# Minibinder mutations against ribosome-binding factor A

The target was ribosome-binding factor A from a Planctomycetota bacterium.

Target sequence: MASDRRRKQLARAIQQRISHLLIYEMKDPRASFVTITGVDINQDLSIAEIRYTTLESGARSKTQHMLDHAAGFLRTQIAHEIDIRSAPRLDFQYDLGAERVALIEQLLIDAKKGEPAEVDSDSDESQGPQTEA

Starting binder sequence: SYLEIFEAILKELESMPSPSKSDFNRIHARLLKYGRKLLKENGGDDPEVRRIIGRVFARFNELLFEWIAQQ

Structure prediction before any mutation:
Amino acid sequence: MASDRRRKQLARAIQQRISHLLIYEMKDPRASFVTITGVDINQDLSIAEIRYTTLESGARSKTQHMLDHAAGFLRTQIAHEIDIRSAPRLDFQYDLGAERVALIEQLLIDAKKGEPAEVDSDSDESQGPQTEA
Amino acid sequence: SYLEIFEAILKELESMPSPSKSDFNRIHARLLKYGRKLLKENGGDDPEVRRIIGRVFARFNELLFEWIAQQ
Repeated sequence: MASDRRRKQLARAIQQRISHLLIYEMKDPRASFVTITGVDINQDLSIAEIRYTTLESGARSKTQHMLDHAAGFLRTQIAHEIDIRSAPRLDFQYDLGAERVALIEQLLIDAKKGEPAEVDSDSDESQGPQTEA
Repeated sequence: SYLEIFEAILKELESMPSPSKSDFNRIHARLLKYGRKLLKENGGDDPEVRRIIGRVFARFNELLFEWIAQQ
């Protein structure tokens, strides 16, 4: 409880550092397609749950393997940045919910005021509100 | 072109003085949509197109993390 502020600060630092490393230090250009949507740290700071989305929805398995393969490198870089005894282990999980929520919010904004077609209204191939069935 | 639209989406975010969480979510969804159209249009393997998409997502991700740090 006393470390809620510390856990949030660590989560922000991890999110920022992983995103920077994916952009600038990974040789796979697919790494820049990854958005880290959230980080949650457990109470003893041993595990960081890293939620992400990626541009290539069909490449989710490959992206997951790339991230898991890079986890040791990323953990080492984070340890250098953050003054803690042991950097948390990185547990990457795809965030289907964030991708879906963002799309729904875009459709609502377009419908609200004069932008009904911003989301490519003619034959919108994006994953619209039809996913409830 | 989809490339010009794609880059303009990022510039829209950069022009916002105080973007909200919803603004980031909407911009992210639009970047995904048009980035996927760009990849499909260019066969998915054009290194220059992939590099441009990566730079745009990199900038978006930087803006997002700076915004999170301010919350």

All structures and binding effects here were computed rather than measured.

## R26V and R36E

In the binder's second helix, R26 lay against target I109. R36 touched target L55, hydrogen-bonded to the T54 and L55 backbone, and formed a salt bridge with E99. With both mutations made, the parent sequence was predicted to remain the better binder. V26 still reached I109, but E36 traded the arginine's contacts for a hydrogen bond to target S57. Reversing the charge near E99 was a plausible cause, though it was not tested alone.

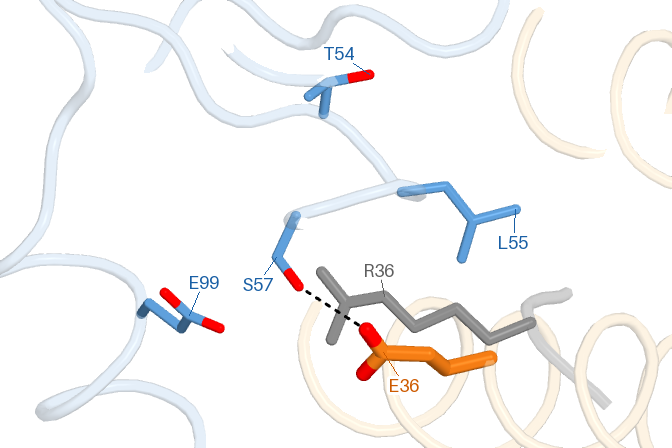
R36E near target T54, L55, S57 and E99, with the old side chain gray, the new one orange and target residues blue. These views use one predicted model apiece and draw its polar contacts as dashes; some don't hold up in repeat predictions, and the text doesn't count them.

## F57E

F57, in the third helix, rested on target L55. F57E in the binder was predicted to weaken binding greatly. No reliable pose emerged, probably because a carboxylate suited this hydrophobic contact poorly.

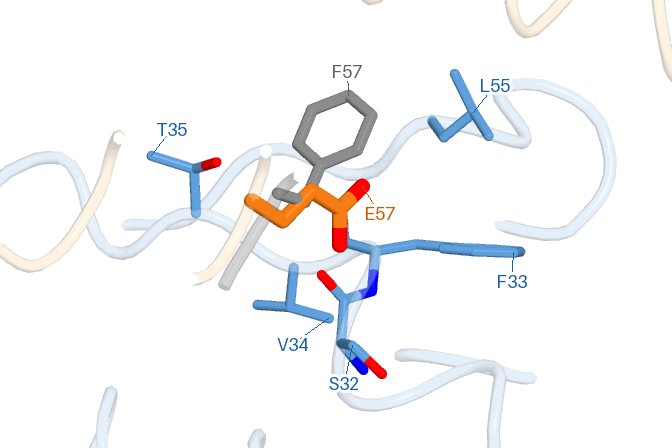
F57E laid onto the parent pose, near target F33, T35 and L55.

## K37H and L64T

Binder K37 had no stable target contact, and L64 only grazed target T35 and I36. Predicted affinity following these mutations turned out lower. Neither new residue held a contact, and the pose shifted: binder I53 left target F33, while binder F65 reached target I23. The contacts did not reveal which mutation was responsible.

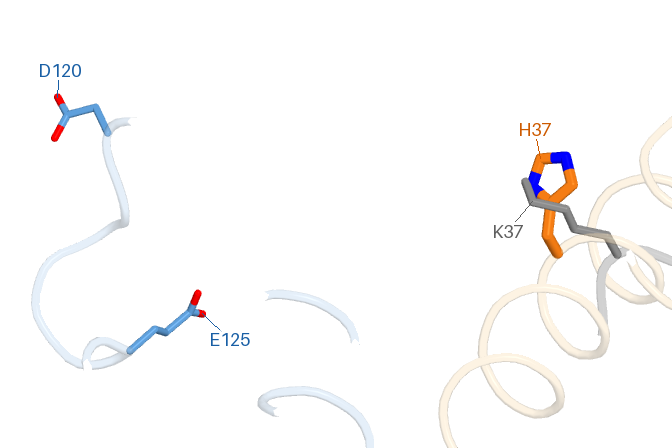
K37H with target D120 and E125.

## H28F and R36A

Binder H28 lay against target T35 and T53 and hydrogen-bonded to T53, while R36 engaged target T54, L55 and E99. The parent sequence was predicted to bind far better than this mutant, which had no dependable pose. Alanine could not supply the arginine's polar bonds, and phenylalanine may have been too bulky, but the effects were not separated.

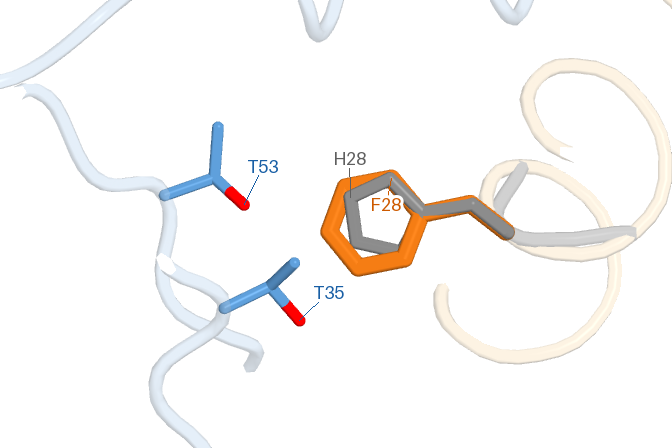
H28F laid onto the parent pose, beside target T35 and T53.

## L39Y

L39, in the second helix, contacted target L55 and E56. L39Y was predicted to weaken binding. The tyrosine touched target F33 and L55 in a shifted pose. New hydrogen bonds formed to target Q106 and Y94, but binder L32 lost target L55 and binder A58 lost target I23. The larger ring probably displaced the surrounding packing.

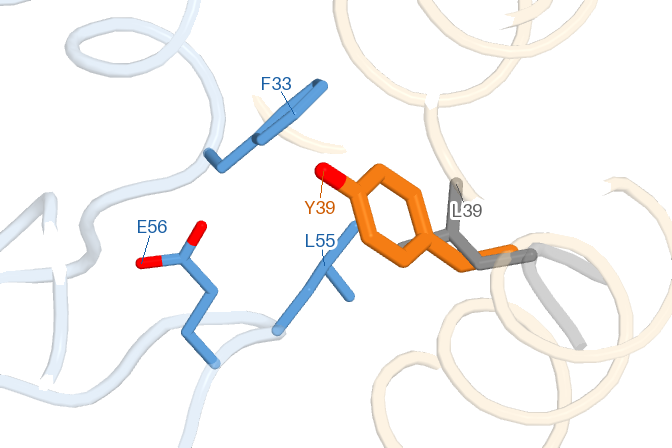
L39Y near target F33, L55 and E56, with the old binder laid onto the new pose.

## H28T and F60Q

Binder H28 contacted target T35 and T53, and F60 only brushed T35. Computed affinity following the pair turned out much lower, with no convincing pose. Threonine may have been too short, or glutamine may have removed hydrophobic support within the binder.

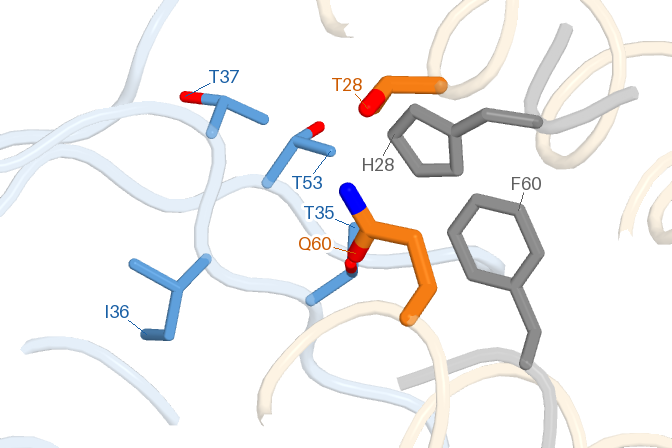
H28T and F60Q with target T35, I36, T37 and T53.

## F65R

F65, late in the third helix, lay across target Q15, Q16 and S19. With F65R, the parent sequence was expected to be the better binder by far. The mutant found no reliable pose, suggesting that a flexible, charged chain could not replace a flat ring against this target helix.

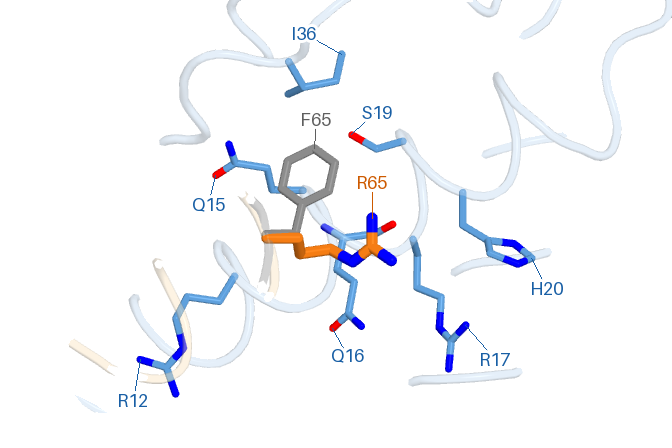
F65R laid onto the parent pose, near target Q15, Q16, S19 and H20.

## K33V and G54A

Binder K33 barely reached target E118, and G54 skimmed target S32 and F33. These mutations were predicted to strengthen binding greatly, and the mutant became the parent sequence. V33 nestled against target A102, E105, Q106 and I109. Binder R30 gained a salt bridge with target E105, and binder L32 reached target A102. A54 remained peripheral. Valine's nonpolar packing offered a likely explanation, although alanine may also have steadied the third helix.

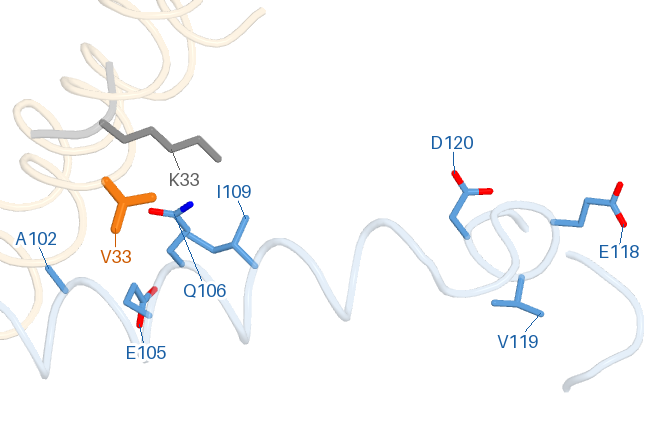
K33V with target A102, E105, Q106, I109 and E118.

## R30L and F60Y

Binder R30 contacted target E105 and formed a salt bridge with it, while F60 grazed target T35. Predicted affinity following these mutations turned out lower. L30 scarcely touched target E105 and I109, and Y60 remained marginal. Losing the arginine's reach and charge may have mattered, but neither mutation was tested alone.

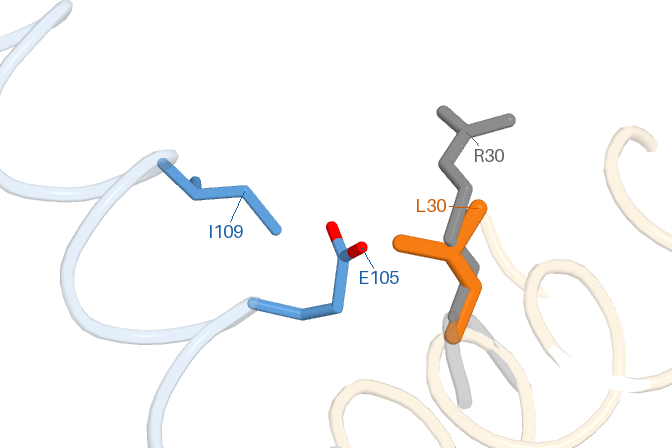
R30L beside target E105 and I109.

## H28L

H28, in the second helix, touched target T35 and hydrogen-bonded to T53. With H28L, the parent sequence was predicted to be outperformed, and the mutation was carried forward. L28 contacted only T35. Binder L39 gained contact with target E56, while binder R30 lost its salt bridge to target E105. Both polar bonds therefore seemed dispensable, and leucine probably fitted the methyl group of T35 better than histidine had.

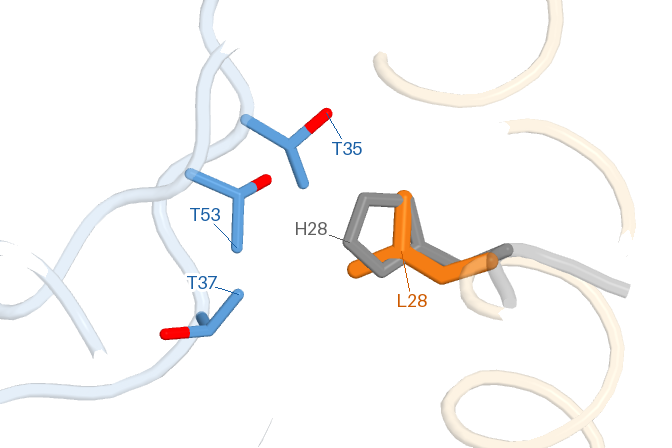
H28L with target T35, T37 and T53.

## V33T

Binder V33 sat against target A102, E105, Q106 and I109. V33T was predicted to weaken binding. Threonine kept E105 and Q106 and hydrogen-bonded to the A102 backbone, but no longer packed against A102 or I109. Because the two side chains are similar in shape, this suggested a preference for a nonpolar group here.

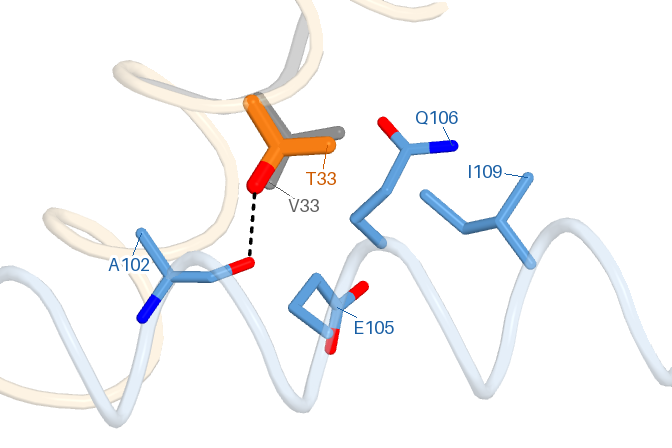
V33T with target A102, E105, Q106 and I109.

## Y34I and N61T

Binder Y34 leaned on target I109. N61 touched target I23 and T35 and hydrogen-bonded to T35 and the V34 backbone. Modelled affinity following the pair turned out much lower. Both replacements made only glancing contact, and the binder also lost its salt bridge to target E56 and hydrogen bond to Y24. Threonine probably could not reproduce the amide's bonds to the target strand, though Y34I may have contributed.

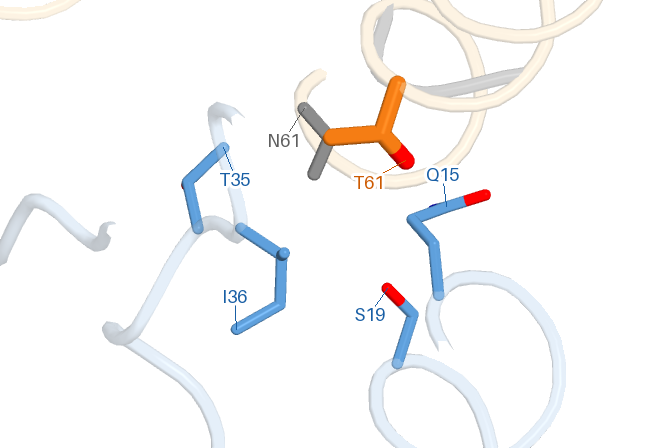
N61T near target Q15, S19, T35 and I36, with the old binder laid onto the new pose.

## D45G and I68V

Binder D45 sat in a loop without lasting target contact, and I68 touched target R12 and Q15. The mutant was predicted to outperform the parent sequence and replaced it. G45 stayed clear of the target and V68 kept the same partners, so the contacts did not explain the gain.

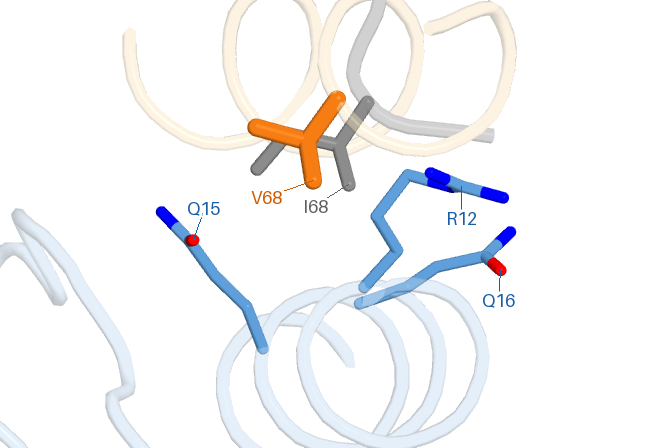
I68V with target R12, Q15 and Q16.

## K11R and P47A

Binder K11, in the first helix, and P47, in the third, had no stable target contacts. These mutations were predicted to leave binding about as it was, and were not kept. Neither replacement engaged the target, consistent with positions outside the interface.

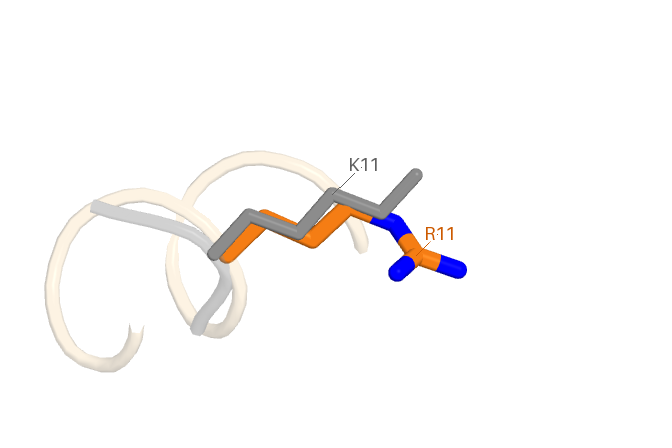
K11R, with no target residue close enough to draw.

## L64R and F65E

Binder L64 grazed target Q15, T35 and I36, while F65 covered target Q16, S19, H20 and I23. Predicted affinity following the pair turned out far lower, and no trustworthy pose emerged. Charging two adjacent hydrophobic positions probably disrupted this end of the interface.

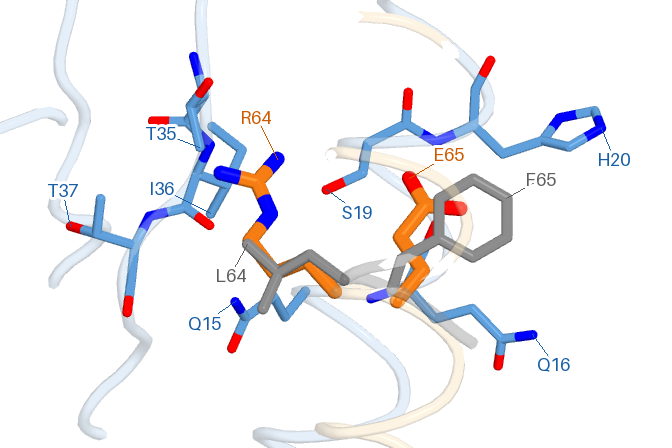
L64R and F65E laid onto the parent pose, near target Q15, Q16, S19, H20 and T35.

## F65E

Here only binder F65, lying on target Q16, S19, H20 and I23, was changed. The parent sequence was predicted to remain much the better binder. E65 retained only Q16, and binder K21 and L39 lost their respective contacts with target T37 and E56. With both charges faring poorly at position 65, the ring's broad nonpolar face seemed to be what mattered.

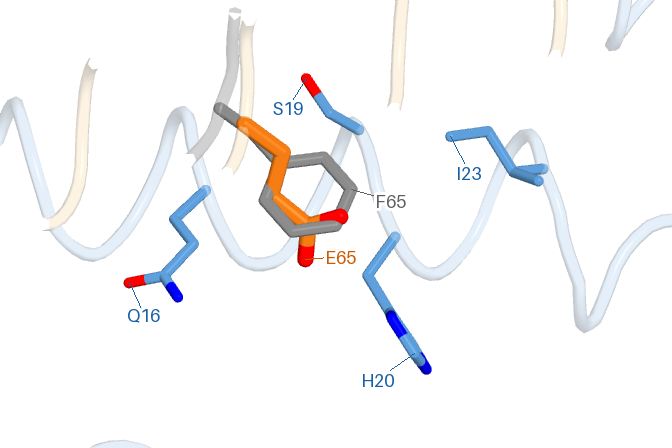
F65E with target Q16, S19, H20 and I23.

## F60Y and L64R

Binder F60 brushed target T35, and L64 lightly touched target Q15, T35 and I36. Together the mutations were predicted to leave binding roughly unchanged, and were not kept. Y60 packed against T35, and R64 hydrogen-bonded to the target T37 backbone. Binder K21 lost its own bond to T37 and binder L39 lost target E56, so gains and losses may have cancelled.

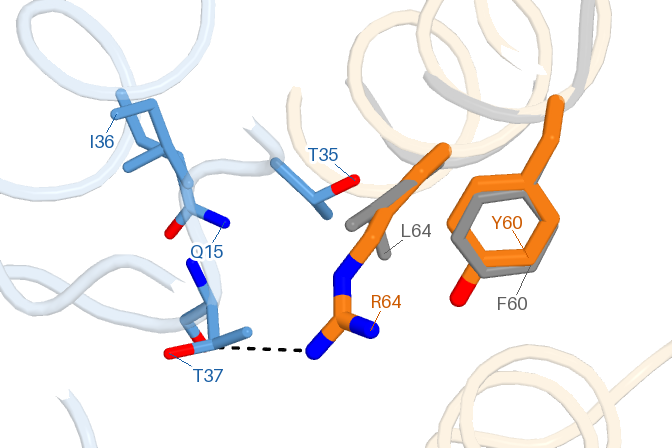
F60Y and L64R with target Q15, T35, I36 and T37.

## Best design

The best design carried H28L, K33V, D45G, G54A and I68V. It had a confidently modelled interface and was predicted to bind far better than the starting binder.

Final sequence: SYLEIFEAILKELESMPSPSKSDFNRILARLLVYGRKLLKENGGGDPEVRRIIARVFARFNELLFEWVAQQ

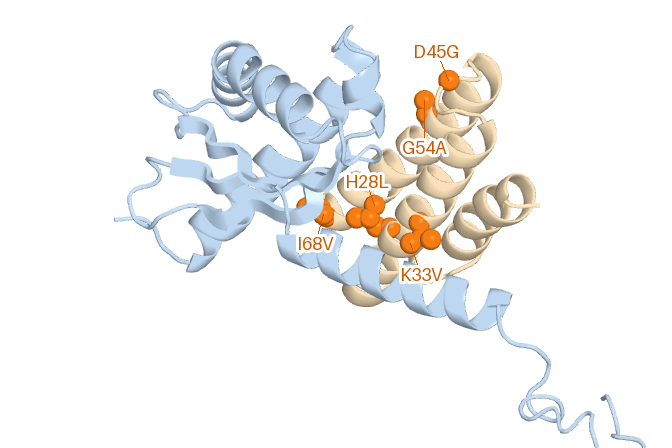
The whole final complex, with the target pale blue, the binder pale orange and side chains differing from the start as orange spheres.

## What the predictions favored

The predictions favored nonpolar binder side chains at several sites: valine at 33 against target A102 and I109, leucine at 28 on target T35, leucine at 39 and phenylalanine at 57 around target L55, and phenylalanine at 65 across target Q16, S19, H20 and I23.

They also supported keeping binder R36 for target E99 and the T54 and L55 backbone, and binder N61 for target V34 and T35, although these were only mutated alongside other positions.

Changes to avoid were a negative charge at binder position 57, either charge at 65, tyrosine at 39 and threonine at 33. Extra hydrogen bonds did not reliably make up for lost packing.